Redesigning a minibinder against leucyl/phenylalanyl-tRNA–protein transferase

The target is leucyl/phenylalanyl-tRNA–protein transferase, and the binder is an 84-residue minibinder.

Target sequence: MNSLSYLNQDQQSFPPPEQALSDPNGLLAVGGDLQPERLLNAYYNGIFPWFNQDDPILWWSPDPRAVFAPGNLRVSRSLIKYLKKQSWTFSINKQFPAVIRGCAAPRAKQEETWISDDIQQAYLSLHQQGHAHSIEVWEDDILIGGLYGLAIGQVFCGESMFHLRTNASKAAMIVLQQHLLRCGFKLIDAQVENPHLDSLGAKSIKRKDFLTLLKHLRDGDVNPDSWLTTEVPIEL

Starting binder sequence: MSDEDREDILRFGRRHGVRPEGYDPDDDNEEAIQAFAYQLYRQFGFLPRRSLFRALRRVYREARRAGLLDDDDPLTRFYRRHLR

Structure prediction before any mutation:
């Protein structure tokens, strides 16, 4: 039942996510490519790539899965107070390449990241096709944080975020959830648990339940203007 | 999470001077270890080796037997470098 599949050039589909290994949690397949069509098919089926630059491509569908409902982000009073003192502005899709570069930037002493040049190029292509989107956080004309992800019907699959100022990525998350709610999105896929997302109100659900939700939402409609390049407010 | 991966994660953290927040070995708090593993991946590109490499060895052997791999395949190169 649970087995790891190799994806060759002739295999365009993924095995069912239920076949993913429990150890390592969620590893489903190895190989294939990062073509836009394969990436979209992966996210459409609850699967995402996660691998180091010199590794083979690894495909995952973990159990449990971390999610948010738009509108349910936990925002502390101290965070609101902090953000009200800033003169930050926000946008959608104004600088997607700069956002993904910010997310890929090396941390101290580490020069490698999972967001390799090949990954960046693949997601830039998805952005050009209208599937991947960014939120930017600005202080004057300086990009100080942001996030990006993919829209699959009524689901937004959050990929990565960064900040150069304290709380800028949290501000981007607040803007994102408010925008998604206004546009008719029903779920944010955050893939894997972490304490940062838990502090913001992410919930862990069984993969089976996530996949059931995804199947109901992935072909649903949202505001067709959801991702037009624009300035966007933050409501505090 | 297997005991082997937990030990690998904690050992890597000690080597690099970082520790999981909120981890209590008496409380079986897998969420803290999973969050720490995610932090190590994001910061250092670390994946727990034992279970991952075991799975990759098995899929390499199966794909090789089925004639699906050549010498230039990334999985073949990774196997030669890390999995033998």
């Amino acid at each position: 039942m649970n087995s790891l599949s190799y994806l060759n050039q002739d295999q365009q589909s993924f095995p069912p996510p239920e076949q993913a290994l429990s150890d390592p949690n969620g590893l489903l397949a190895v190989g294939g490519d990062l073509q836009p069509e394969r990436l979209l098919n992966a996210y459409y089926n609850g699967i995402f790539p996660w691998f180091n630059q010199d590794d083979p491509i690894l495909w995952w569908s973990p159990d449990p899965r971390a999610v948010f409902a738009p509108g349910n982000l936990r925002v502390s009073r101290s965070l609101i107070k902090y953000l009200k003192k800033q003169s930050w502005t926000f946008s959608i899709n104004k600088q997607f390449p700069a956002v993904i570069r910010g997310c890929a930037a090396p941390r101290a002493k580490q020069e490698e990241t999972w967001i390799s040049d090949d990954i960046q190029q693949a997601y830039l292509s998805l952005h050009q096709q209208g599937h991947a989107h960014s939120i930017e956080v600005w202080e004057d004309d300086i990009l100080i944080g942001g996030l990006y992800g993919l829209a699959i019907g009524q689901v937004f699959c959050g990929e990565s975020m960064f900040h150069l100022r304290t709380n800028a990525s949290k501000a981007a998350m607040i803007v994102l959830q408010q925008h998604l709610l206004r546009c008719g999105f029903k779920l944010i896929d955050a893939q894997v648990e972490n304490p940062h997302l838990d502090s913001l109100g992410a919930k862990s659900i069984k993969r089976k339940d996530f996949l059931t939700l995804l199947k109901h939402l992935r072909d649903g409609d949202v505001n067709p203007d959801s991702w037009l390049t624009t300035e966007v407010p933050i409501e505090l | 999470m297997s005991d082997e991966d937990r030990e690998d994660i904690l050992r890597f953290g000690r080597r690099h001077g970082v520790r999981p927040e909120g981890y209590d070995p008496d409380d079986d708090n897998e969420e803290a270890i999973q969050a720490f593993a995610y932090q190590l991946y994001r910061q250092f590109g670390f994946l727990p080796r034992r279970s991952l490499f075991r799975a990759l060895r098995r899929v390499y052997r199966e794909a090789r037997r089925a004639g699906l791999l050549d010498d230039d395949d990334p999985l073949t190169r990774f196997y030669r470098r890390h999995l033998r």

The effect of each sequence change is inferred from how a structure prediction model scores the interface, so structures and outcomes alike are computed, not measured.

1. The grip of the Asp5Glu variant on the target is predicted neither to tighten nor to loosen relative to the starting design, which is the first current lead. Asp5, in the binder's helix 1, sits near the target's Asp23, an unhelpful pairing of like charges. In the variant the pose shifts and Glu5 has no steady contact with the target. The edit lengthens the side chain but keeps its negative charge, so it probably offers Asp23 nothing more attractive. The starting design stays the current lead.

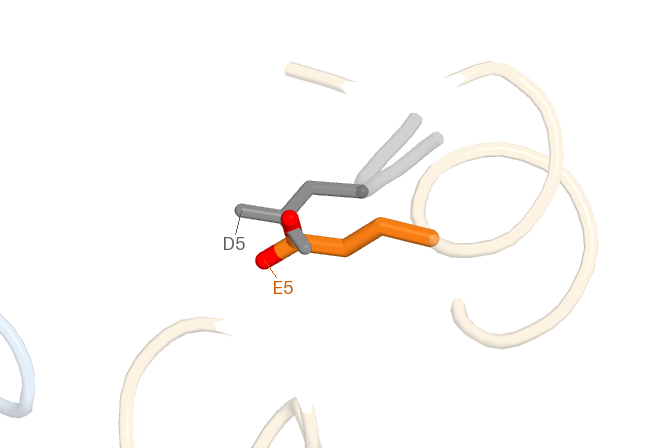
Close-up of Asp5Glu, old side chain gray and new one orange, with the old binder laid onto the new pose; no target residue is close enough to be drawn. Here and below, any dashes link polar atoms that lie close in one sampled model; the description keeps to bonds found in a majority of the models.

2. For the Leu69Met/Phe78Ile variant, predicted affinity for the target falls far below that of the current lead. Leu69, in the loop before helix 4, lies against the target's Tyr6, while Phe78, in helix 4, rests on the target's Asp55 and Pro56. The model does not settle on a trustworthy complex for the variant, so its new contacts cannot be read. Isoleucine lacks the aromatic ring of phenylalanine, which may matter beside Pro56, but the two edits come together and neither can be blamed alone. Both are dropped.

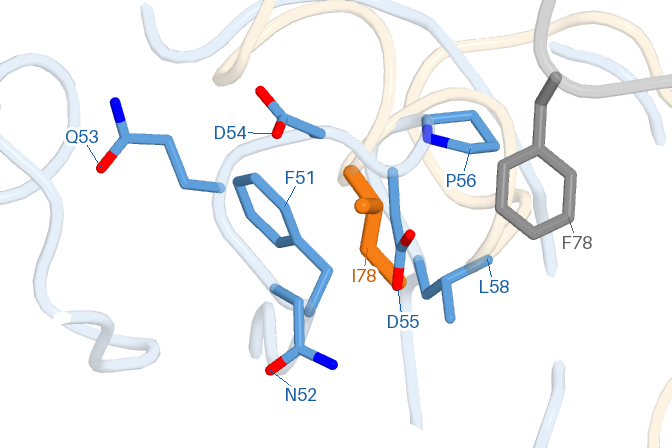
Close-up of Phe78Ile, with the variant laid onto the earlier design's pose and target residues including Phe51, Asn52, Asp54, Asp55 and Pro56.

3. Next is Ala55Met/Leu75Pro; relative to the current lead, predicted binding deteriorates severely. Ala55, in helix 3, makes only slight contact with the target's Leu4, Leu21, Pro24 and Leu27. Leu75, in helix 4, is buried against the target's Tyr6 and Val30. Again no reliable pose emerges. Proline fits poorly within a helix, so Leu75Pro may disturb the segment that presents this leucine, though the larger methionine at 55 could also contribute. The current lead is unchanged.

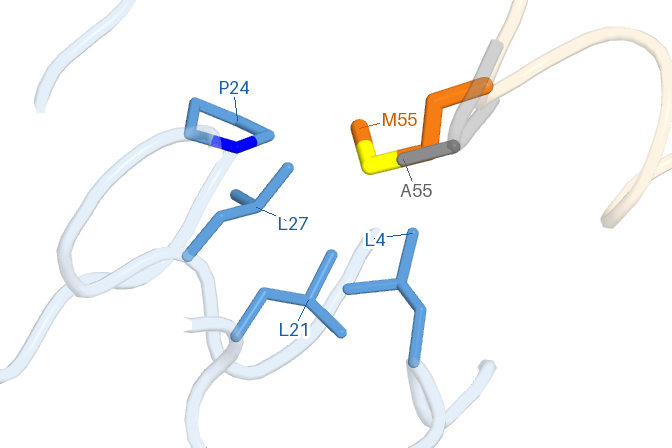
Close-up of Ala55Met with the target's Leu4, Leu21, Pro24 and Leu27.

4. In terms of binding the target, Phe44Asp presumably makes the binder on par with the current lead. Phe44, in helix 2, only grazes the target's Gln110, and Asp44 has no steady contact at all. The pose shifts: the binder's Arg42 gains contact with the target's Val192, while Tyr38 loses its contact with Trp50 and Tyr41 its hydrogen bond to the backbone of Phe51. Phe44 contributes so little contact that losing its ring probably costs little. The edit is not carried forward.

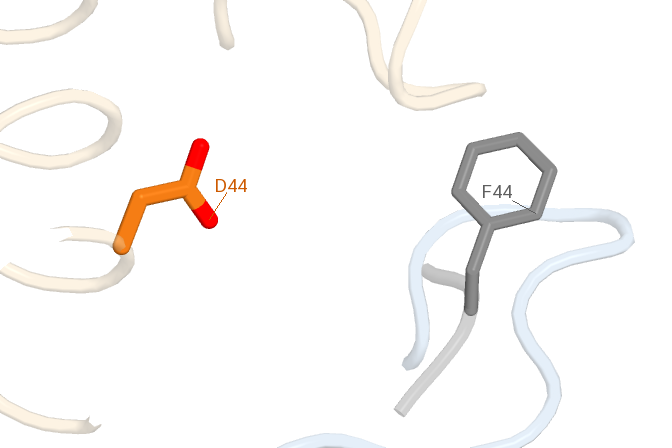
Close-up of Phe44Asp, with the old binder laid onto the new pose; no target residue is close enough to be drawn.

5. It is through Ala55Met/Leu69Trp that the binder is modified next, and its predicted affinity for the target falls steeply. Ala55 has its light contact with the target's Leu4, Leu21, Pro24 and Leu27; Leu69 lies against Tyr6. With no dependable pose, the fate of those contacts is unknown. Both edits add bulk where the binder already meets the target, so crowding is a plausible cause, but the pair does not show which side chain is responsible. The starting design remains the current lead.

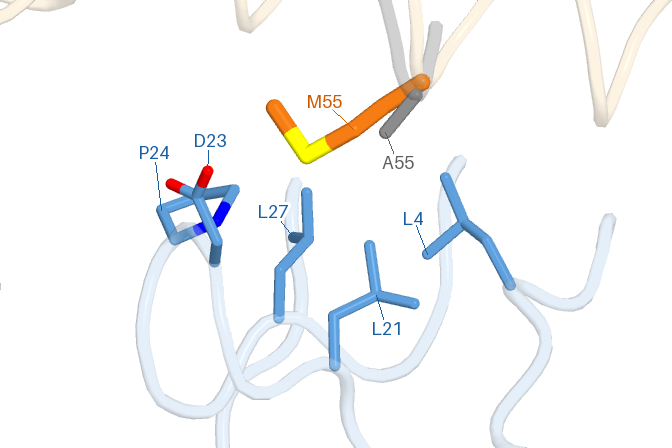
Close-up of Ala55Met with the target's Leu4, Leu21, Asp23, Pro24 and Leu27.

6. The grip of the Asp5Leu/Ala55Val variant on the target is predicted to loosen. Leu5 removes the like charge near the target's Asp23 but finds no steady contact of its own. Val55 turns alanine's slight touch into firmer contact with the target's Leu4 and Leu21, and the pose shifts. More contact at position 55 therefore does not bring a better prediction here; the extra size may come at the expense of the overall fit. Neither edit is kept.

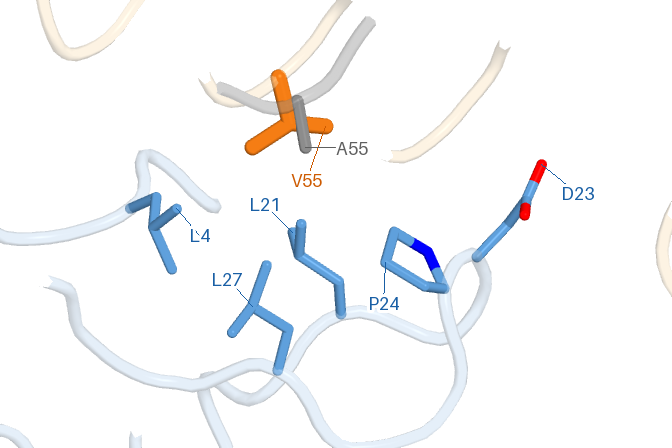
Close-up of Ala55Val with the target's Leu4, Leu21, Asp23, Pro24 and Leu27.

7. For the Leu56Gly variant, predicted affinity for the target falls far below that of the current lead. Leu56, in helix 3, presses against the target's Val30, one nonpolar side chain against another. Glycine has no side chain to fill that space, and no confident complex is modelled. This is a single edit, so the large predicted loss belongs to position 56 itself, most likely through the missing nonpolar surface, although glycine also makes a helix more flexible. Leu56 stays.

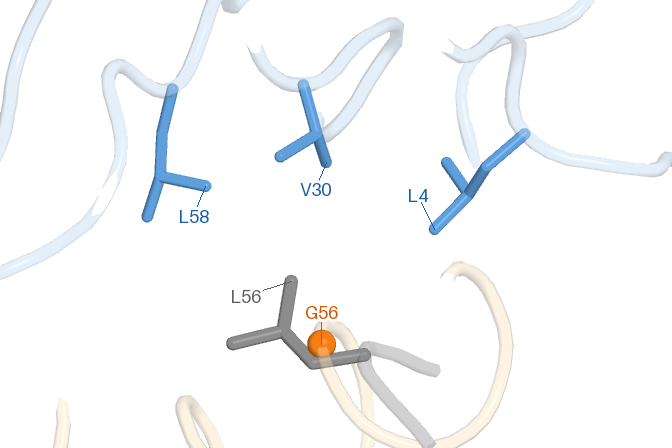
Close-up of Leu56Gly with the target's Leu4, Val30 and Leu58.

8. Now Ser51Thr/Ala55Leu; relative to the current lead, predicted binding deteriorates. Ser51, in helix 3, hydrogen-bonds to the target's Asp23, whereas Thr51 has no steady contact. Leu55 gains contact with the target's Pro24, as does the binder's Leu47. The pose shifts, and elsewhere Tyr38 loses Trp50, Tyr41 loses its hydrogen bond to the backbone of Phe51, and Asp5 moves away from Asp23. The new nonpolar contacts probably do not make up for the polar and aromatic ones lost. The current lead does not change.

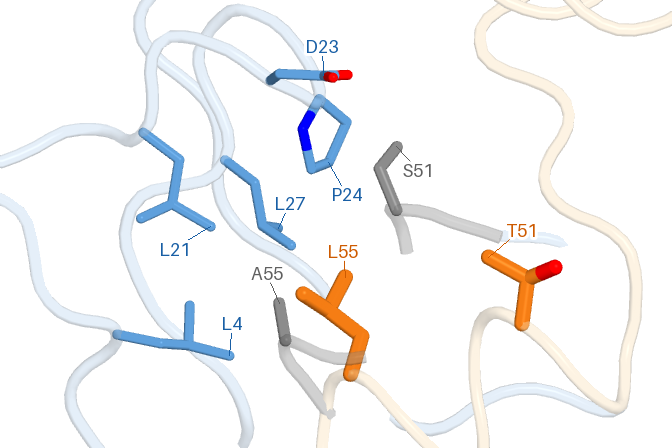
Close-up of Ser51Thr and Ala55Leu with the target's Leu4, Leu21, Asp23, Pro24 and Leu27.

9. In terms of binding the target, Tyr38Trp/Val59Ala presumably makes the binder superior to the current lead. Tyr38, in helix 2, touches the target's Trp50 and Val192; Trp38 keeps both and adds Asn25 and Pro62. Val59, in helix 3, contacts Leu4 and Tyr6, and the smaller Ala59 keeps only Leu4. The binder's Ser51 also gains contact with Pro24. Tryptophan's larger aromatic surface probably suits this region, but the share owed to each edit is not resolved. Both are carried forward in the new current lead.

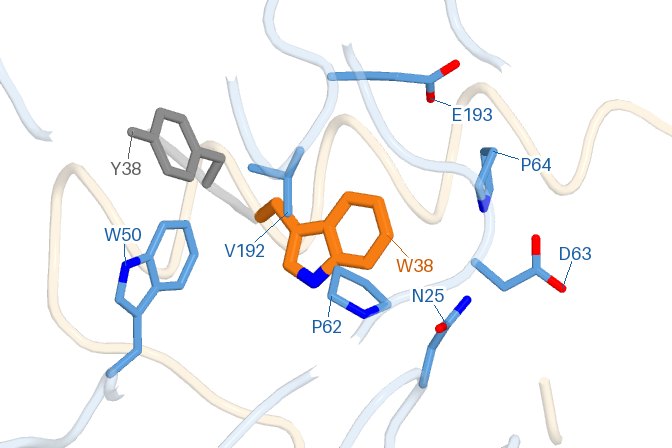
Close-up of Tyr38Trp with target residues including Asn25, Trp50, Pro62, Val192 and Glu193.

10. It is through Phe44Gln/Pro74Val that the binder is modified next, and its predicted affinity for the target falls. In the current lead Phe44 has no steady contact; Gln44 lightly touches the target's Gln110. Val74, at the start of helix 4, still meets Pro56 as Pro74 does, and the binder's Arg42 gains a hydrogen bond to Gln191. On paper nothing is lost, so the contacts do not explain the decline. Neither edit is kept.

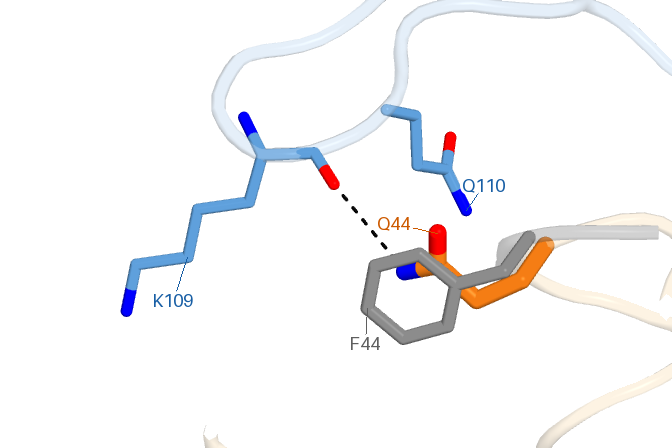
Close-up of Phe44Gln with the target's Lys109 and Gln110.

11. The grip of the Ile33Leu/Ala35Arg variant on the target is predicted neither to tighten nor to loosen. Position 33, in helix 2, has no steady contact before or after. In the same helix, Ala35 just reaches the target's Glu193, and Arg35 makes fuller contact with it. The binder's Gln39 also gains contact with Pro195. Opposite charges should suit each other at position 35, yet no overall benefit is predicted, and the contacts do not say why. The current lead stands.

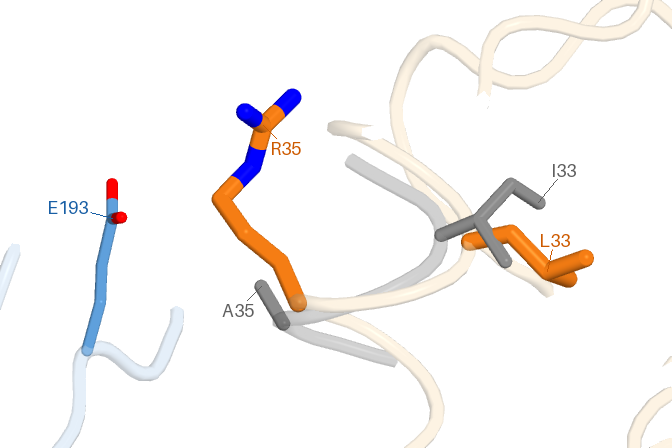
Close-up of Ile33Leu and Ala35Arg with the target's Glu193.

12. For the Ala35Arg variant, predicted affinity for the target stays level with the current lead. Tried alone, Arg35 replaces alanine's faint contact with a salt bridge to the target's Glu193, and the backbone of the binder's Ser2 gains a hydrogen bond to Asp23. A salt bridge at a surface can add little when both charges are already comfortable in water, which may be the case here. The edit is not carried forward.

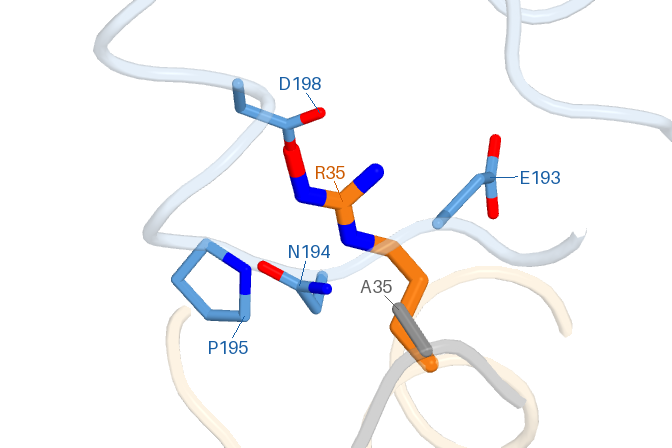
Close-up of Ala35Arg with the target's Glu193, Asn194, Pro195 and Asp198.

13. Next comes Gln43Ser/Leu75Ala; relative to the current lead, predicted binding deteriorates. Gln43, in helix 2, lightly touches the target's Trp114, while Ser43 lightly touches Arg107 and Gln110. Ala75 keeps contact with Tyr6 but no longer reaches Val30. Arg49 gains a salt bridge with Asp55 and Thr76 a hydrogen bond to Tyr6, but Leu68 and Asp73 lose contact with Tyr6, and Pro74 with Pro56. The shorter alanine probably leaves the nonpolar surface less well covered, though the two edits are not separated. Both are dropped.

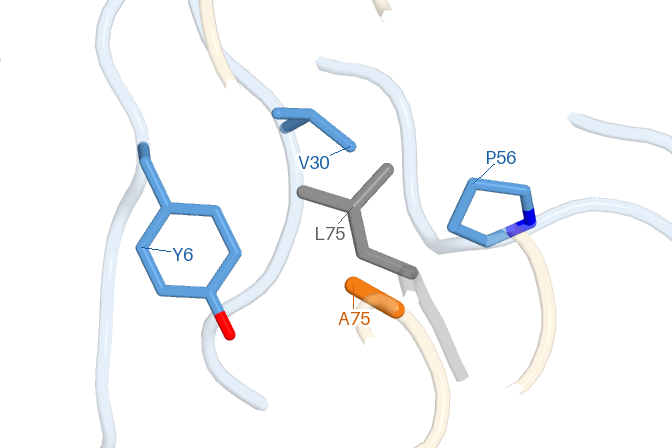
Close-up of Leu75Ala with the target's Tyr6, Val30 and Pro56.

14. In terms of binding the target, Glu21Asp/Arg42Phe presumably makes the binder on par with the current lead. Glu21, in a loop, rests on the target's Pro195, which the shorter Asp21 only grazes. Arg42, in helix 2, lies against Trp50 and Trp114, and its backbone hydrogen-bonds to Trp114; Phe42 moves to Val192 and Asn194. Gln39 gains Pro195 and Leu47 gains Trp50, while Tyr41 loses its hydrogen bond to the backbone of Phe51 and the backbone of Gly45 its bond to Asn52. Gains and losses seem to offset each other. The current lead is retained.

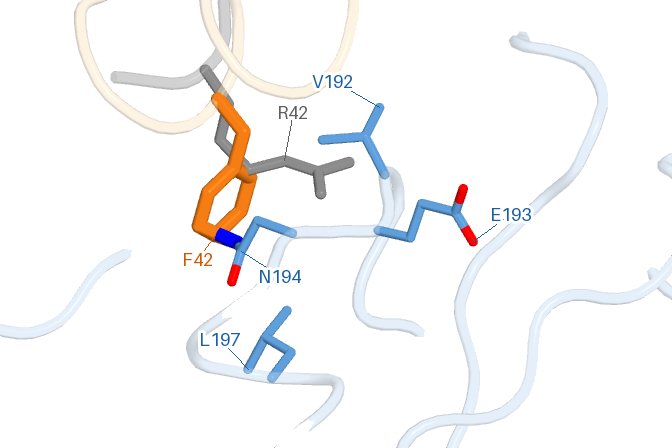
Close-up of Arg42Phe, with the old binder laid onto the new pose and the target's Val192, Glu193, Asn194 and Leu197.

15. It is through Gln34Lys/Ala59Gly that the binder is modified next, and its predicted affinity for the target falls. Gln34, in helix 2, contacts the target's Asn25, but Lys34 finds no steady partner. Gly59 only brushes Leu4, which Ala59 contacts properly. Leu47 gains Trp50, while Ser51 loses Pro24 and Pro74 loses Pro56. Less side-chain contact at both edited positions may account for the decline, without showing which matters more. Gln34 and Ala59 stay.

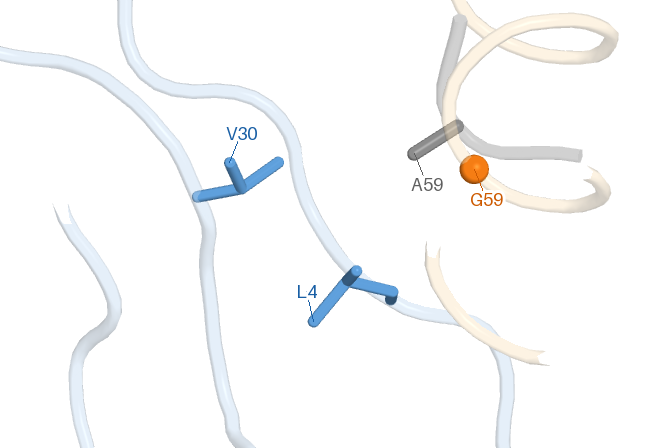
Close-up of Ala59Gly with the target's Leu4 and Val30.

16. The grip of the Ser51Arg variant on the target is predicted to loosen. Ser51 hydrogen-bonds to the target's Asp23 and also touches Pro24. Arg51 keeps both neighbors and replaces the hydrogen bond with a salt bridge, so the local chemistry looks favorable. Elsewhere, however, Glu21 loses Pro195, Tyr41 its hydrogen bond to the backbone of Phe51, and Pro74 its contact with Pro56. The much larger side chain may disturb the fit around it. Serine is retained.

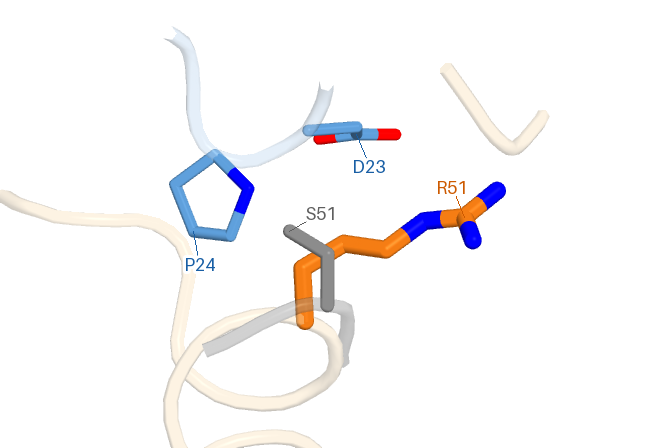
Close-up of Ser51Arg with the target's Asp23 and Pro24.

17. For the Glu31Arg variant, predicted affinity for the target rises above that of the current lead. Glu31, in helix 2, lies at the edge of contact with the target's Glu193, negative beside negative. Arg31 reverses the charge and forms a salt bridge with Glu193, and no other contact changes notably. Replacing a likely repulsion with an attraction is the simplest explanation, and as a single edit it carries the predicted gain itself. Arg31 joins Trp38 and Ala59 in the new current lead.

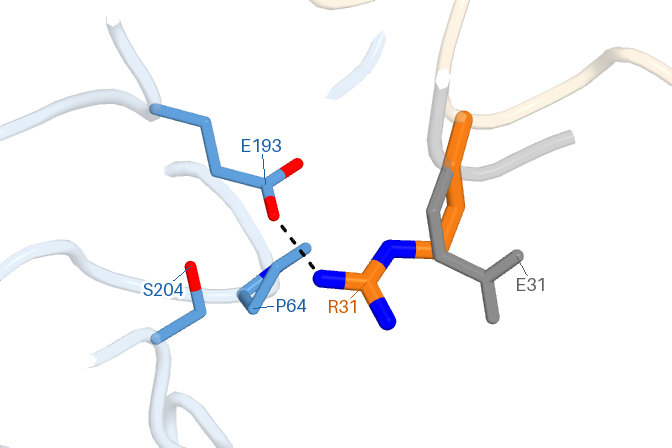
Close-up of Glu31Arg with the target's Pro64, Glu193 and Ser204.

18. Last is Glu21Pro; relative to the current lead, predicted binding persists unchanged. Pro21 keeps the contact that Glu21 makes with the target's Pro195. The binder's Trp38 gains contact with the target's Phe48, while Tyr41 loses its hydrogen bond to the backbone of Phe51. Contact with Pro195 evidently does not depend on glutamate's charge, which may be why the swap matters so little. The edit is not carried forward.

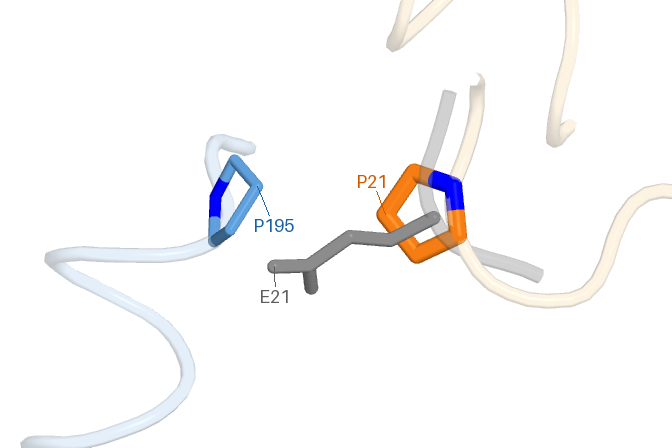
Close-up of Glu21Pro with the target's Pro195.

The overall best design is therefore the starting binder with Tyr38Trp, Val59Ala and Glu31Arg, and its predicted improvement over the start is large.

Final binder sequence: MSDEDREDILRFGRRHGVRPEGYDPDDDNERAIQAFAWQLYRQFGFLPRRSLFRALRRAYREARRAGLLDDDDPLTRFYRRHLR

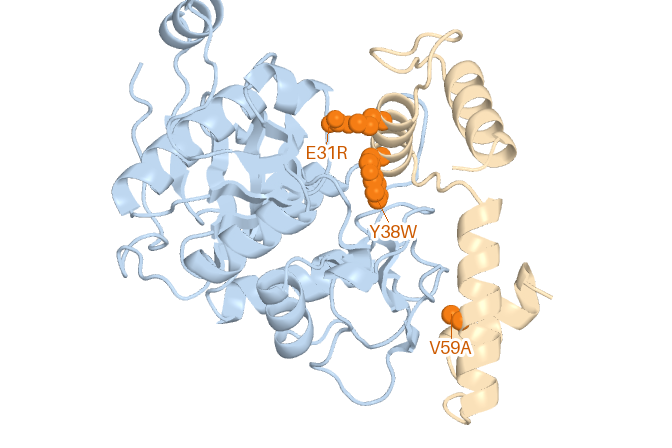
The whole final complex, target pale blue and binder pale orange, with the side chains that differ from the start as orange spheres.

What this target wants from a binder, as far as the predictions show, is first a nonpolar surface against Tyr6 and Val30. Leu56 is the clearest case, since its loss alone is predicted to be severe. Leu75 and Leu69 belong to the same surface, and every change tried there scores worse, though always alongside another edit. Asp73 adds a hydrogen bond to Tyr6. Phe78 covers Asp55 and Pro56, and the one variant that replaces it also does badly, again in a pair.

Around Trp50 and Val192, the predictions favor a broad aromatic side chain at position 38, with the caution that Trp38 arrives together with Ala59. Tyr41 supports it with contact to Trp50 and hydrogen bonds to the target's backbone. At Glu193 a positive charge helps from position 31, where it replaces a negative one, but not from position 35, where it replaces a neutral alanine. Where a charge is placed, and what it replaces, matters as much as its sign.

Near Asp23, a small serine at 51 is favored: arginine alone scores worse despite its salt bridge, and threonine does so in a pair. Position 55 seems best left as alanine, since methionine, valine and leucine all appear in weaker variants, though never alone. Positions 5, 21 and 44 tolerate at least some changes, so they offer less leverage. The predictions advise against hollowing out the leucine surface, adding bulk beside Leu4, Leu21 and Pro24, or counting a new contact as a gain before checking what is lost elsewhere.